# Designing a minibinder against a UrcA family protein

Our target is a UrcA family protein from Pseudomonadaceae.

Target sequence: MKMYLVPVSLTVSMMAPGALAGAGAISGASGHPAVLQLQAHTLSLQQLLEQPLDQSALSRLEDLSYQLESDLLQLGSPAAPVADPLESLHRAVEHCDASEVKRCAGLYLAAARRWLSGLA

Starting binder sequence: SDDEEDEAEYEAFKARLQAEMDALLASLPPEERAYYAERMRGQRRLDLRRFKRRLRQRRRRRRQQ

In silico complex, binder last:
Amino acid sequence: MKMYLVPVSLTVSMMAPGALAGAGAISGASGHPAVLQLQAHTLSLQQLLEQPLDQSALSRLEDLSYQLESDLLQLGSPAAPVADPLESLHRAVEHCDASEVKRCAGLYLAAARRWLSGLA
Amino acid sequence: SDDEEDEAEYEAFKARLQAEMDALLASLPPEERAYYAERMRGQRRLDLRRFKRRLRQRRRRRRQQ
Repeated sequence: MKMYLVPVSLTVSMMAPGALAGAGAISGASGHPAVLQLQAHTLSLQQLLEQPLDQSALSRLEDLSYQLESDLLQLGSPAAPVADPLESLHRAVEHCDASEVKRCAGLYLAAARRWLSGLA
Repeated sequence: SDDEEDEAEYEAFKARLQAEMDALLASLPPEERAYYAERMRGQRRLDLRRFKRRLRQRRRRRRQQ
């Protein structure tokens, strides 16, 4: 019995064959737990952008961007169209550029809404 | 310096994640490796970003002192 590493996040990525793992998994997917998480986090992002983007808001937005990245990992390749806008948003937040964050977040929201509406 | 220590800590973390990824992939049948490697690369990228954020926050705290 040996010390299995406590931080096993890579092992978790191997354990999720039930997520949207392949091309055929999208049917009826608007109710899928990973899709619902993406929707909830995307709504949180939209609500956060309705406030001034001070340092506290940028920190919360950075946390949301990690949660969104995790959501996309669970959804896999079907959600790929949302990945590039999210990456641009990540970079804008890392530079603490509030105007660029607003621009990139708008692009993310448009891509996410298009993708989510295609599931319905 | 503190910045050199942070960079060494980041590189050690990155090497540990790569070693874990290599070991897990080696334990899989060859035909499954490409699928799980893609998922692991995504998770590795996320883990590295979270680690860099913690280092940025630590550097900010040091400057405030």

Every structure and binding effect we discuss is a computational prediction rather than a measurement.

## Trial 1: F13Y

We begin with F13Y in the binder's first helix, where Phe13 has no lasting contact with the target. Predicted binding is essentially unchanged, so we keep the starting design. The tyrosine only grazes target Tyr4, which suggests that its added hydroxyl has little to do.

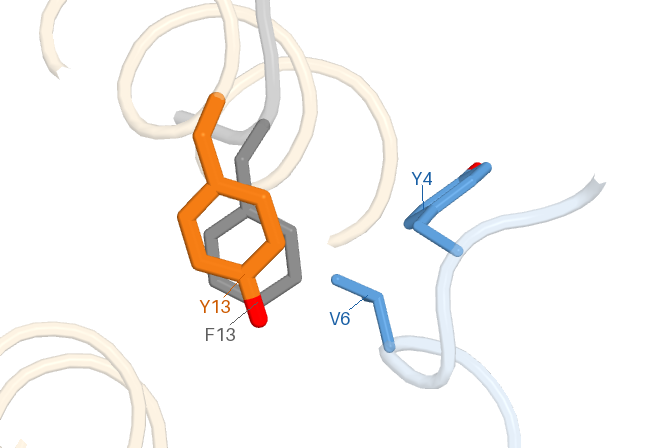
F13Y near target Tyr4 and Val6, with the old side chain in gray, the new one in orange and target residues in blue. In every panel, a dashed line is a polar contact in that particular model; the text follows the consensus of the predictions, so the two can differ.

## Trial 2: E20K/Y36L/R44L/R56S

Now consider E20K/Y36L/R44L/R56S. Binder Glu20, in the first helix, rests against target Leu10. In the second helix, Tyr36 lies on target Met14, Arg44 skims target Leu10, and Arg56 forms a salt bridge with target Glu62.

The modelled interaction gets much weaker, and no reliable bound arrangement emerges. Losing a charge pair and an aromatic contact could explain this, but we cannot separate the substitutions.

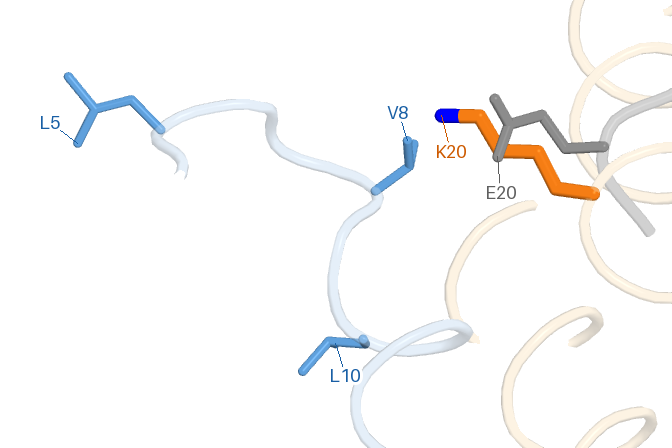
E20K beside target Leu5, Val8 and Leu10.

## Trial 3: R45E

R45E reverses a charge in the binder's second helix, where Arg45 pairs with target Glu69. This is computed to be highly unfavorable, leaving the binder's placement uncertain. The likely reason is repulsion, since a carboxylate would now face the acidic target residues Glu69 and Glu87.

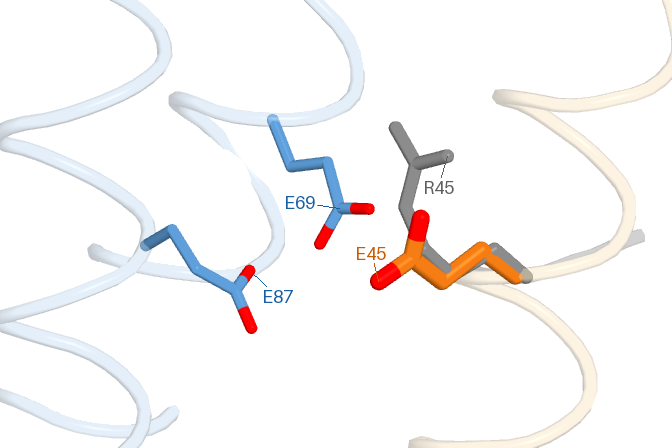
R45E laid onto the earlier design's pose, with target Glu69 and Glu87.

## Trial 4: R50K

Farther along that helix, R50K replaces an arginine lying against target Tyr66. Predicted binding is stronger, and this becomes the best design so far.

Lysine keeps the positive charge and the Tyr66 contact, but the binder shifts. Its Leu24, Leu28 and Tyr36 leave target Met14, its Tyr36 and Met40 meet target Val12, and its Arg39 meets target Met15. Perhaps the slimmer side chain lets the binder settle better, though the local contact alone does not explain the gain.

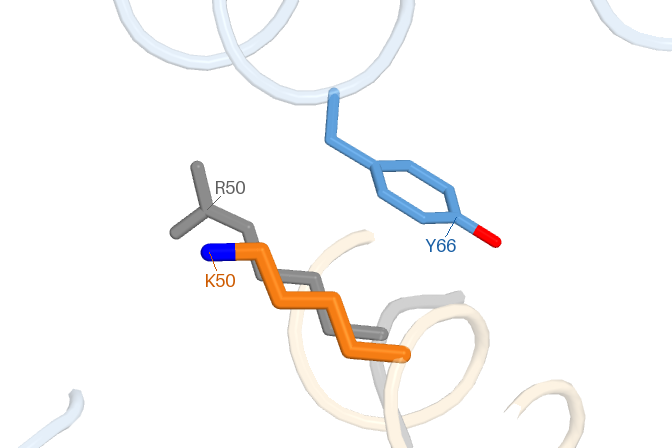
R50K next to target Tyr66.

## Trial 5: R53Q

With R50K in place, we come to R53Q. Binder Arg53, in the second helix, forms salt bridges with target Glu62 and Asp63, hydrogen bonds to the side chain and backbone of target Ser59, and leans on target Glu62 and Tyr66.

The variant scores below the best design so far. Glutamine still touches Tyr66 and hydrogen bonds to Glu62, while the binder slides back toward target Met14. The missing salt bridges and Ser59 bonds probably account for the loss.

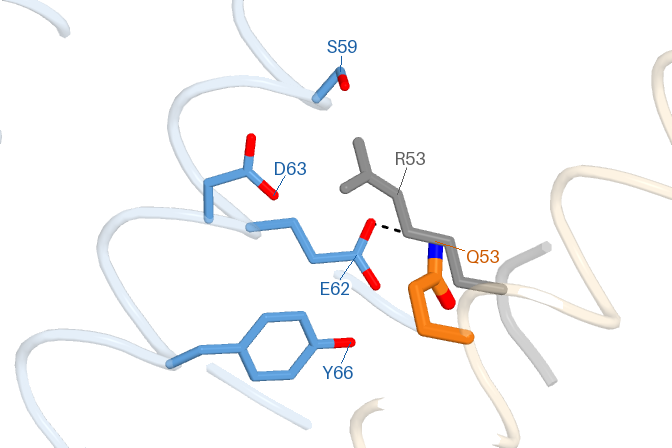
R53Q among target Ser59, Glu62, Asp63 and Tyr66.

## Trial 6: R16Q/L28A/R39K/M40A

In R16Q/L28A/R39K/M40A, binder Arg16 in the first helix and Leu28 in the loop have no persistent partners. In the second helix, Arg39 hydrogen bonds to the target backbone at Met15 and Leu73, and Met40 touches target Val12.

The variant scores about level with the best design so far and is not adopted. The binder shifts, Lys39 retains the Leu73 bond, and the Val12 and Met15 contacts disappear, suggesting that those are dispensable.

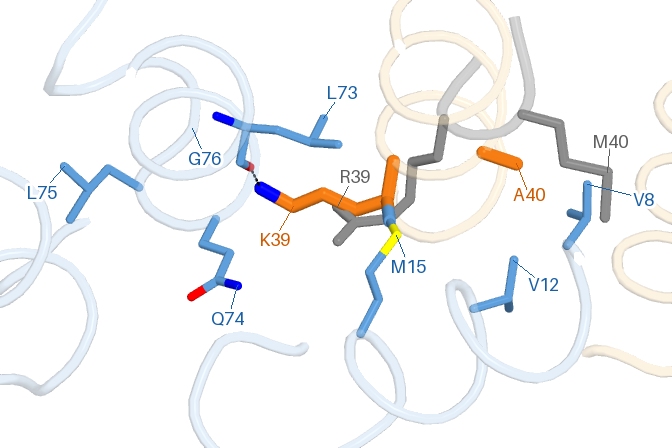
R39K/M40A with target residues including Val12, Met15 and Leu73.

## Trial 7: L46F

What about L46F? Binder Leu46, in the second helix, nestles against target Tyr66, Glu69 and Ser70. The substitution is expected to reduce affinity sharply, and the complex can no longer be modelled with confidence. Phenylalanine is also hydrophobic, so we suspect shape: its broad, rigid ring may not fit where leucine does.

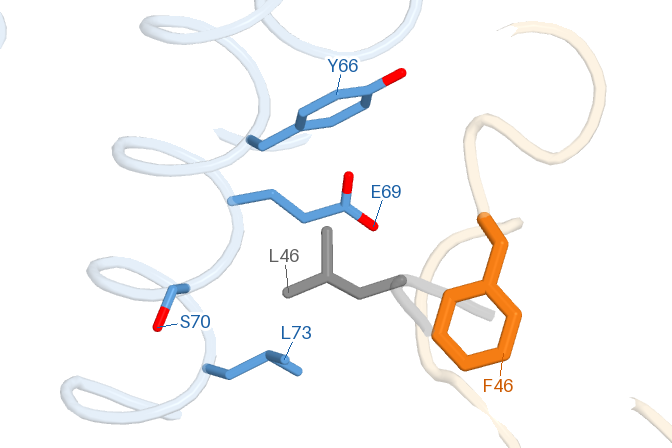
L46F superimposed on the earlier design's pose, with target Tyr66, Glu69, Ser70 and Leu73.

## Trial 8: F13L/R39L/R45L/R56N

F13L/R39L/R45L/R56N changes the binder's unengaged Phe13 and three of its arginines. Arg39 bonds to the target backbone at Met15 and Leu73, Arg45 now pairs with target Glu87, and Arg56 pairs with target Glu62.

Predicted binding is far weaker, with no dependable structure to inspect. Removing positive charge opposite an acidic surface is a plausible cause, although no single substitution can take the blame.

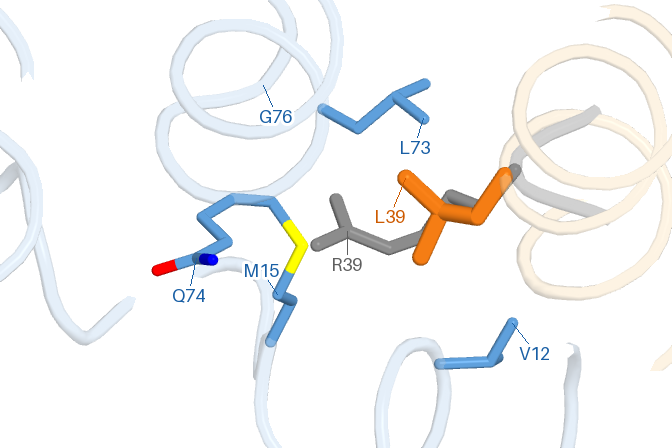
R39L placed on the earlier design's pose, near target Val12, Met15 and Leu73.

## Trial 9: D47I

D47I puts a hydrophobic side chain in the binder's second helix, where Asp47 currently holds no stable contact. The computed effect is neutral, so aspartate stays. Isoleucine finds no regular partner either, and the negative charge here seems to matter little.

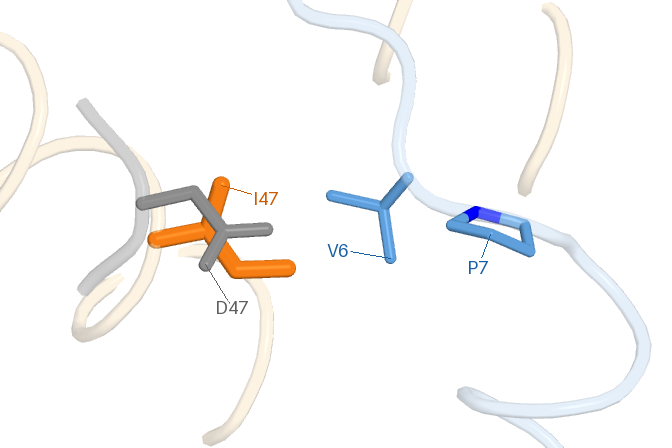
D47I near target Val6 and Pro7.

## Trial 10: G42M

G42M adds a long side chain at binder Gly42, a second-helix residue that just brushes target Glu69 and Leu73. The modelled interaction gets weaker.

Methionine does reach Leu73, but the binder loses its packing against target Val12 and Met15, and its Met40 moves to target Met14. The added bulk may disturb a close approach that glycine allows. Notice that gaining a contact need not improve a design.

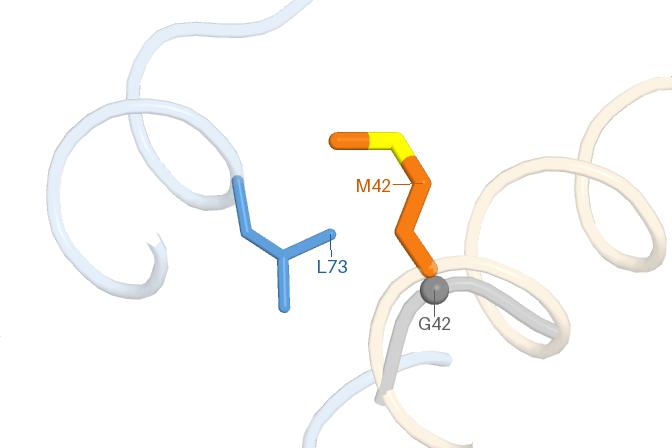
G42M beside target Leu73.

## Trial 11: L46V

L46V returns us to the binder leucine seated on target Tyr66, Glu69 and Ser70. This variant scores far below the best design so far and has no convincing docked position. Valine is shorter, branches near the backbone and is less suited to helices. Taken with phenylalanine, it suggests a site that needs leucine's particular reach and shape.

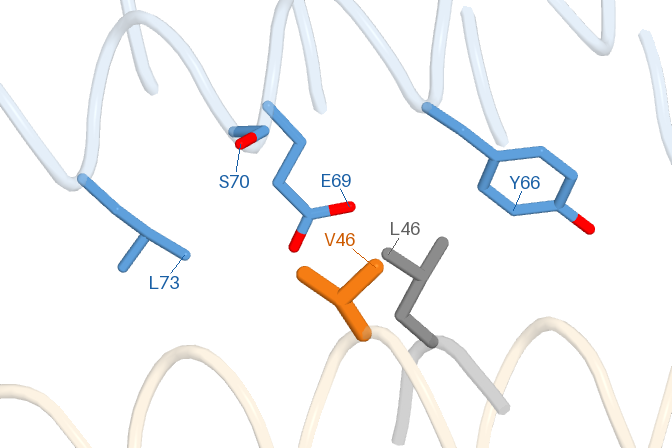
L46V with target Tyr66, Glu69, Ser70 and Leu73.

## Trial 12: R53L

With R53L, we revisit the binder arginine that engages target Ser59, Glu62, Asp63 and Tyr66. The change is computed to be strongly unfavorable, and the binding geometry becomes unclear. Leucine offers neither charge nor side-chain hydrogen bonds, which may be why it fares worse than glutamine, which could still bond to Glu62.

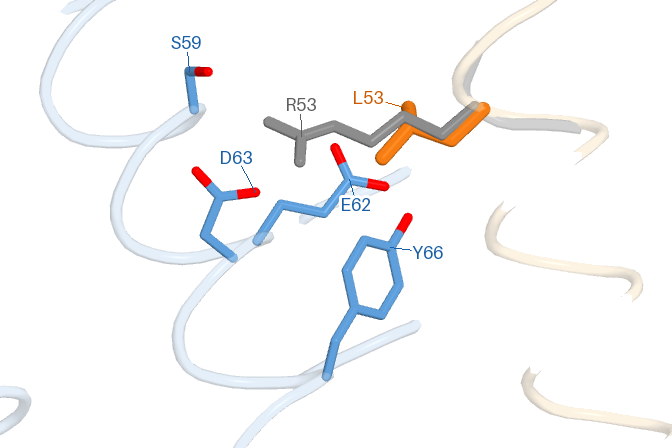
R53L overlaid on the earlier design's pose, with target Ser59, Glu62, Asp63 and Tyr66.

## Trial 13: F13Y/Y35T/L46V/R49D

Next is F13Y/Y35T/L46V/R49D. Binder Phe13 has no settled partner, Tyr35 rests on target Pro17, and Leu46 sits by target Tyr66, Glu69 and Ser70. Binder Arg49 forms salt bridges with target Glu69 and Glu87 and hydrogen bonds to target His90, though it lies near the like-charged target Arg91.

Predicted binding is much weaker, and no trustworthy complex results. L46V was very damaging alone, and aspartate facing glutamates probably adds repulsion.

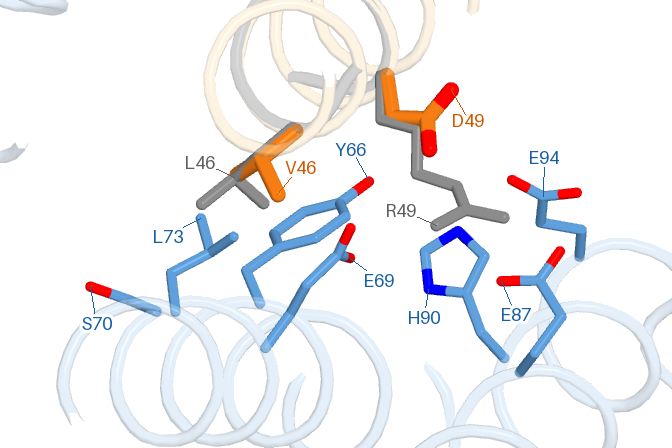
L46V/R49D mapped onto the earlier design's pose, with target residues including Tyr66, Glu69, Glu87 and His90.

## Trial 14: D47Q

D47Q gives the binder's unpartnered Asp47 a longer, neutral, polar replacement. It is expected to enhance affinity, and we carry it forward alongside R50K.

Gln47 now lies against target Ser9. Elsewhere, binder Glu20 meets target Leu10, and binder Leu28 and Tyr36 regain target Met14, while packing against target Val12 and Met15 is lost. Isoleucine also removed the charge without benefit, so glutamine's reach or polarity is the likelier explanation.

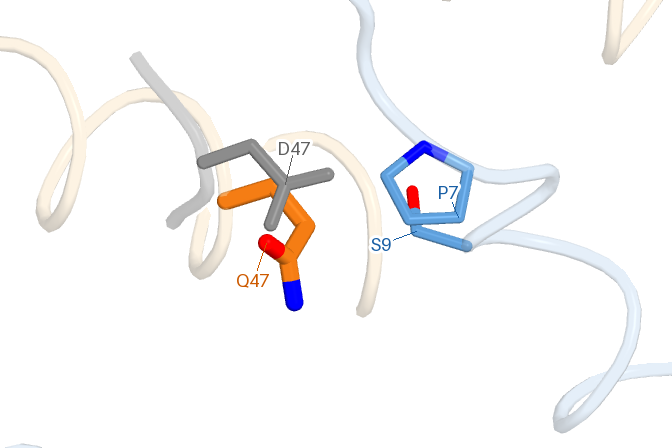
D47Q beside target Pro7 and Ser9.

## Trial 15: A8R/E20Q/R39Y/R54V

A8R/E20Q/R39Y/R54V spans both binder helices. Ala8 and Arg54 make no sustained contact, Glu20 touches target Leu10 and bonds to its backbone, and Arg39 bonds to the backbone of target Ser13.

The modelled interaction gets stronger, and all four substitutions are kept. Tyr39 lies against target Pro17 and Leu73, while Gln20 and Val54 only graze target Leu10 and Val6, respectively. Binder Leu17 and Met21 close onto Leu10 and binder Tyr36 onto Pro17, as some other contacts fall away. Better hydrophobic packing may explain the gain, but we cannot credit the tyrosine alone.

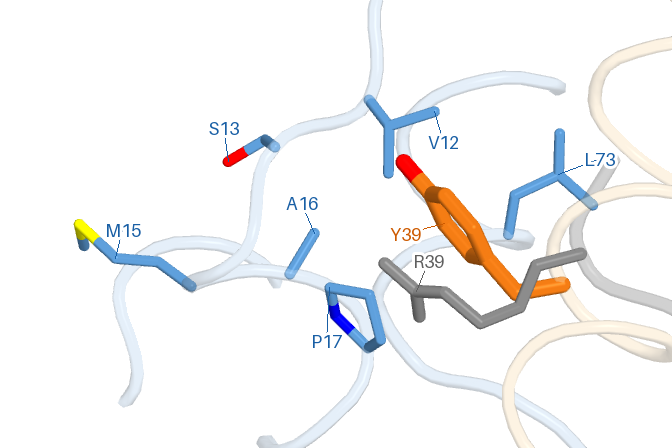
R39Y with target residues including Ser13, Pro17 and Leu73.

## Trial 16: Y36W/Y39E/M40E/F51W

Y36W/Y39E/M40E/F51W alters the binder's second helix. Tyr36 and Tyr39 share target Pro17, Tyr39 also covers target Leu73, Met40 is unengaged, and Phe51 touches target Val6.

The combination is computed to be very unfavorable, and the binder cannot be placed reliably. The glutamates may bring charge against a nonpolar patch, and the tryptophans may be too bulky, but their effects are entangled.

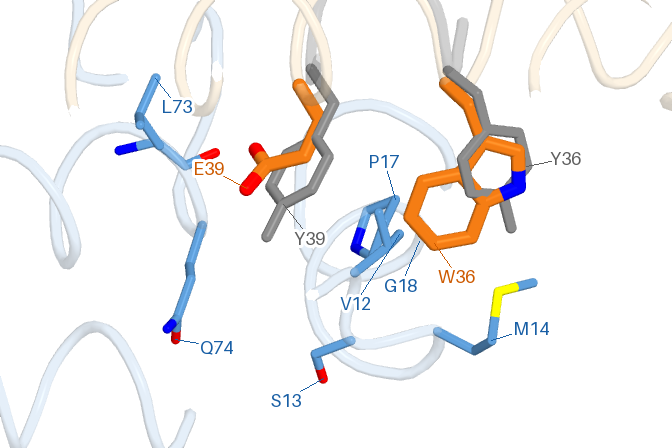
Y36W/Y39E set on the earlier design's pose, near target Met14, Pro17 and Leu73.

## Trial 17: R49M

R49M replaces binder Arg49, which now rests against target Tyr66 and His90 and forms salt bridges with target Glu69, Glu87 and Glu94. Predicted binding is far weaker, and the bound arrangement is unresolved. Methionine is long and flexible but uncharged, so we infer that this site depends on arginine's charged tip.

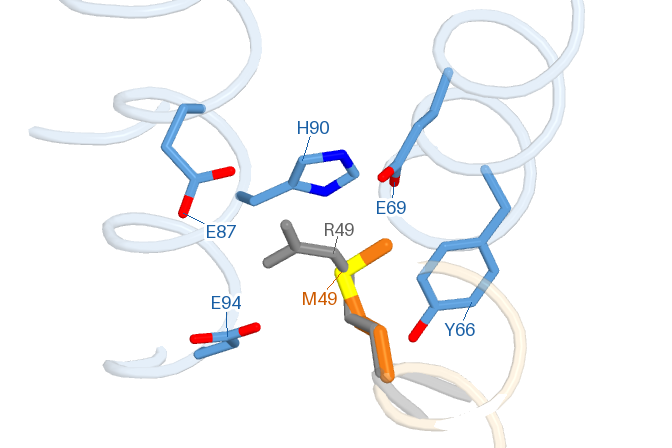
R49M laid onto the earlier design's pose, with target Tyr66, Glu69, Glu87, His90 and Glu94.

## What this target wants from a binder

The best design overall comes from trial 15 and carries A8R/E20Q/R39Y/D47Q/R50K/R54V. Its predicted binding is far stronger than the starting design's, and its interface is modelled with confidence.

Final binder sequence: SDDEEDEREYEAFKARLQAQMDALLASLPPEERAYYAEYMRGQRRLQLRKFKRVLRQRRRRRRQQ

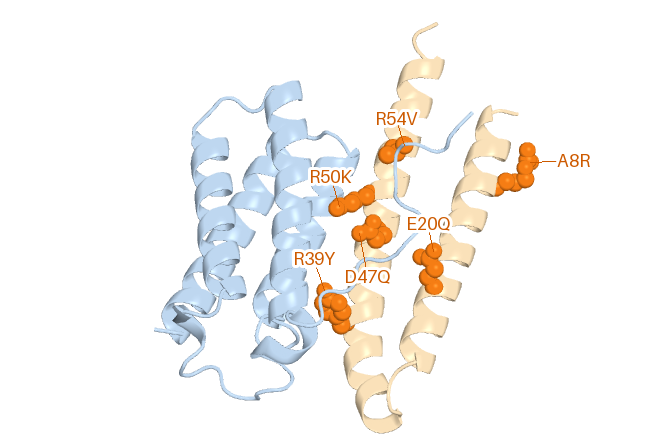
The whole final complex, with the target in pale blue, the binder in pale orange and side chains that differ from the start as orange spheres.

The predictions favor a positively charged face on the binder's second helix. Arg45 and Arg49 meet the target's Glu69, Glu87 and Glu94 patch, while Arg53 meets target Glu62 and Asp63. Binder Arg56 also pairs with Glu62, though it is never changed alone. Among these charges, the models prefer leucine at binder position 46, lysine over arginine at 50, glutamine at 47 and glycine over methionine at 42.

They also appear to favor aromatic and hydrophobic cover nearby: binder Tyr35, Tyr36 and Tyr39 around target Pro17, and binder Leu17 and Met21 on target Leu10. That evidence is less direct, coming from modelled contacts and combined substitutions. What the predictions most clearly disfavor is reversing the charge at binder position 45, removing it at 49 or 53, or exchanging Leu46 for a bulkier ring or a shorter branch.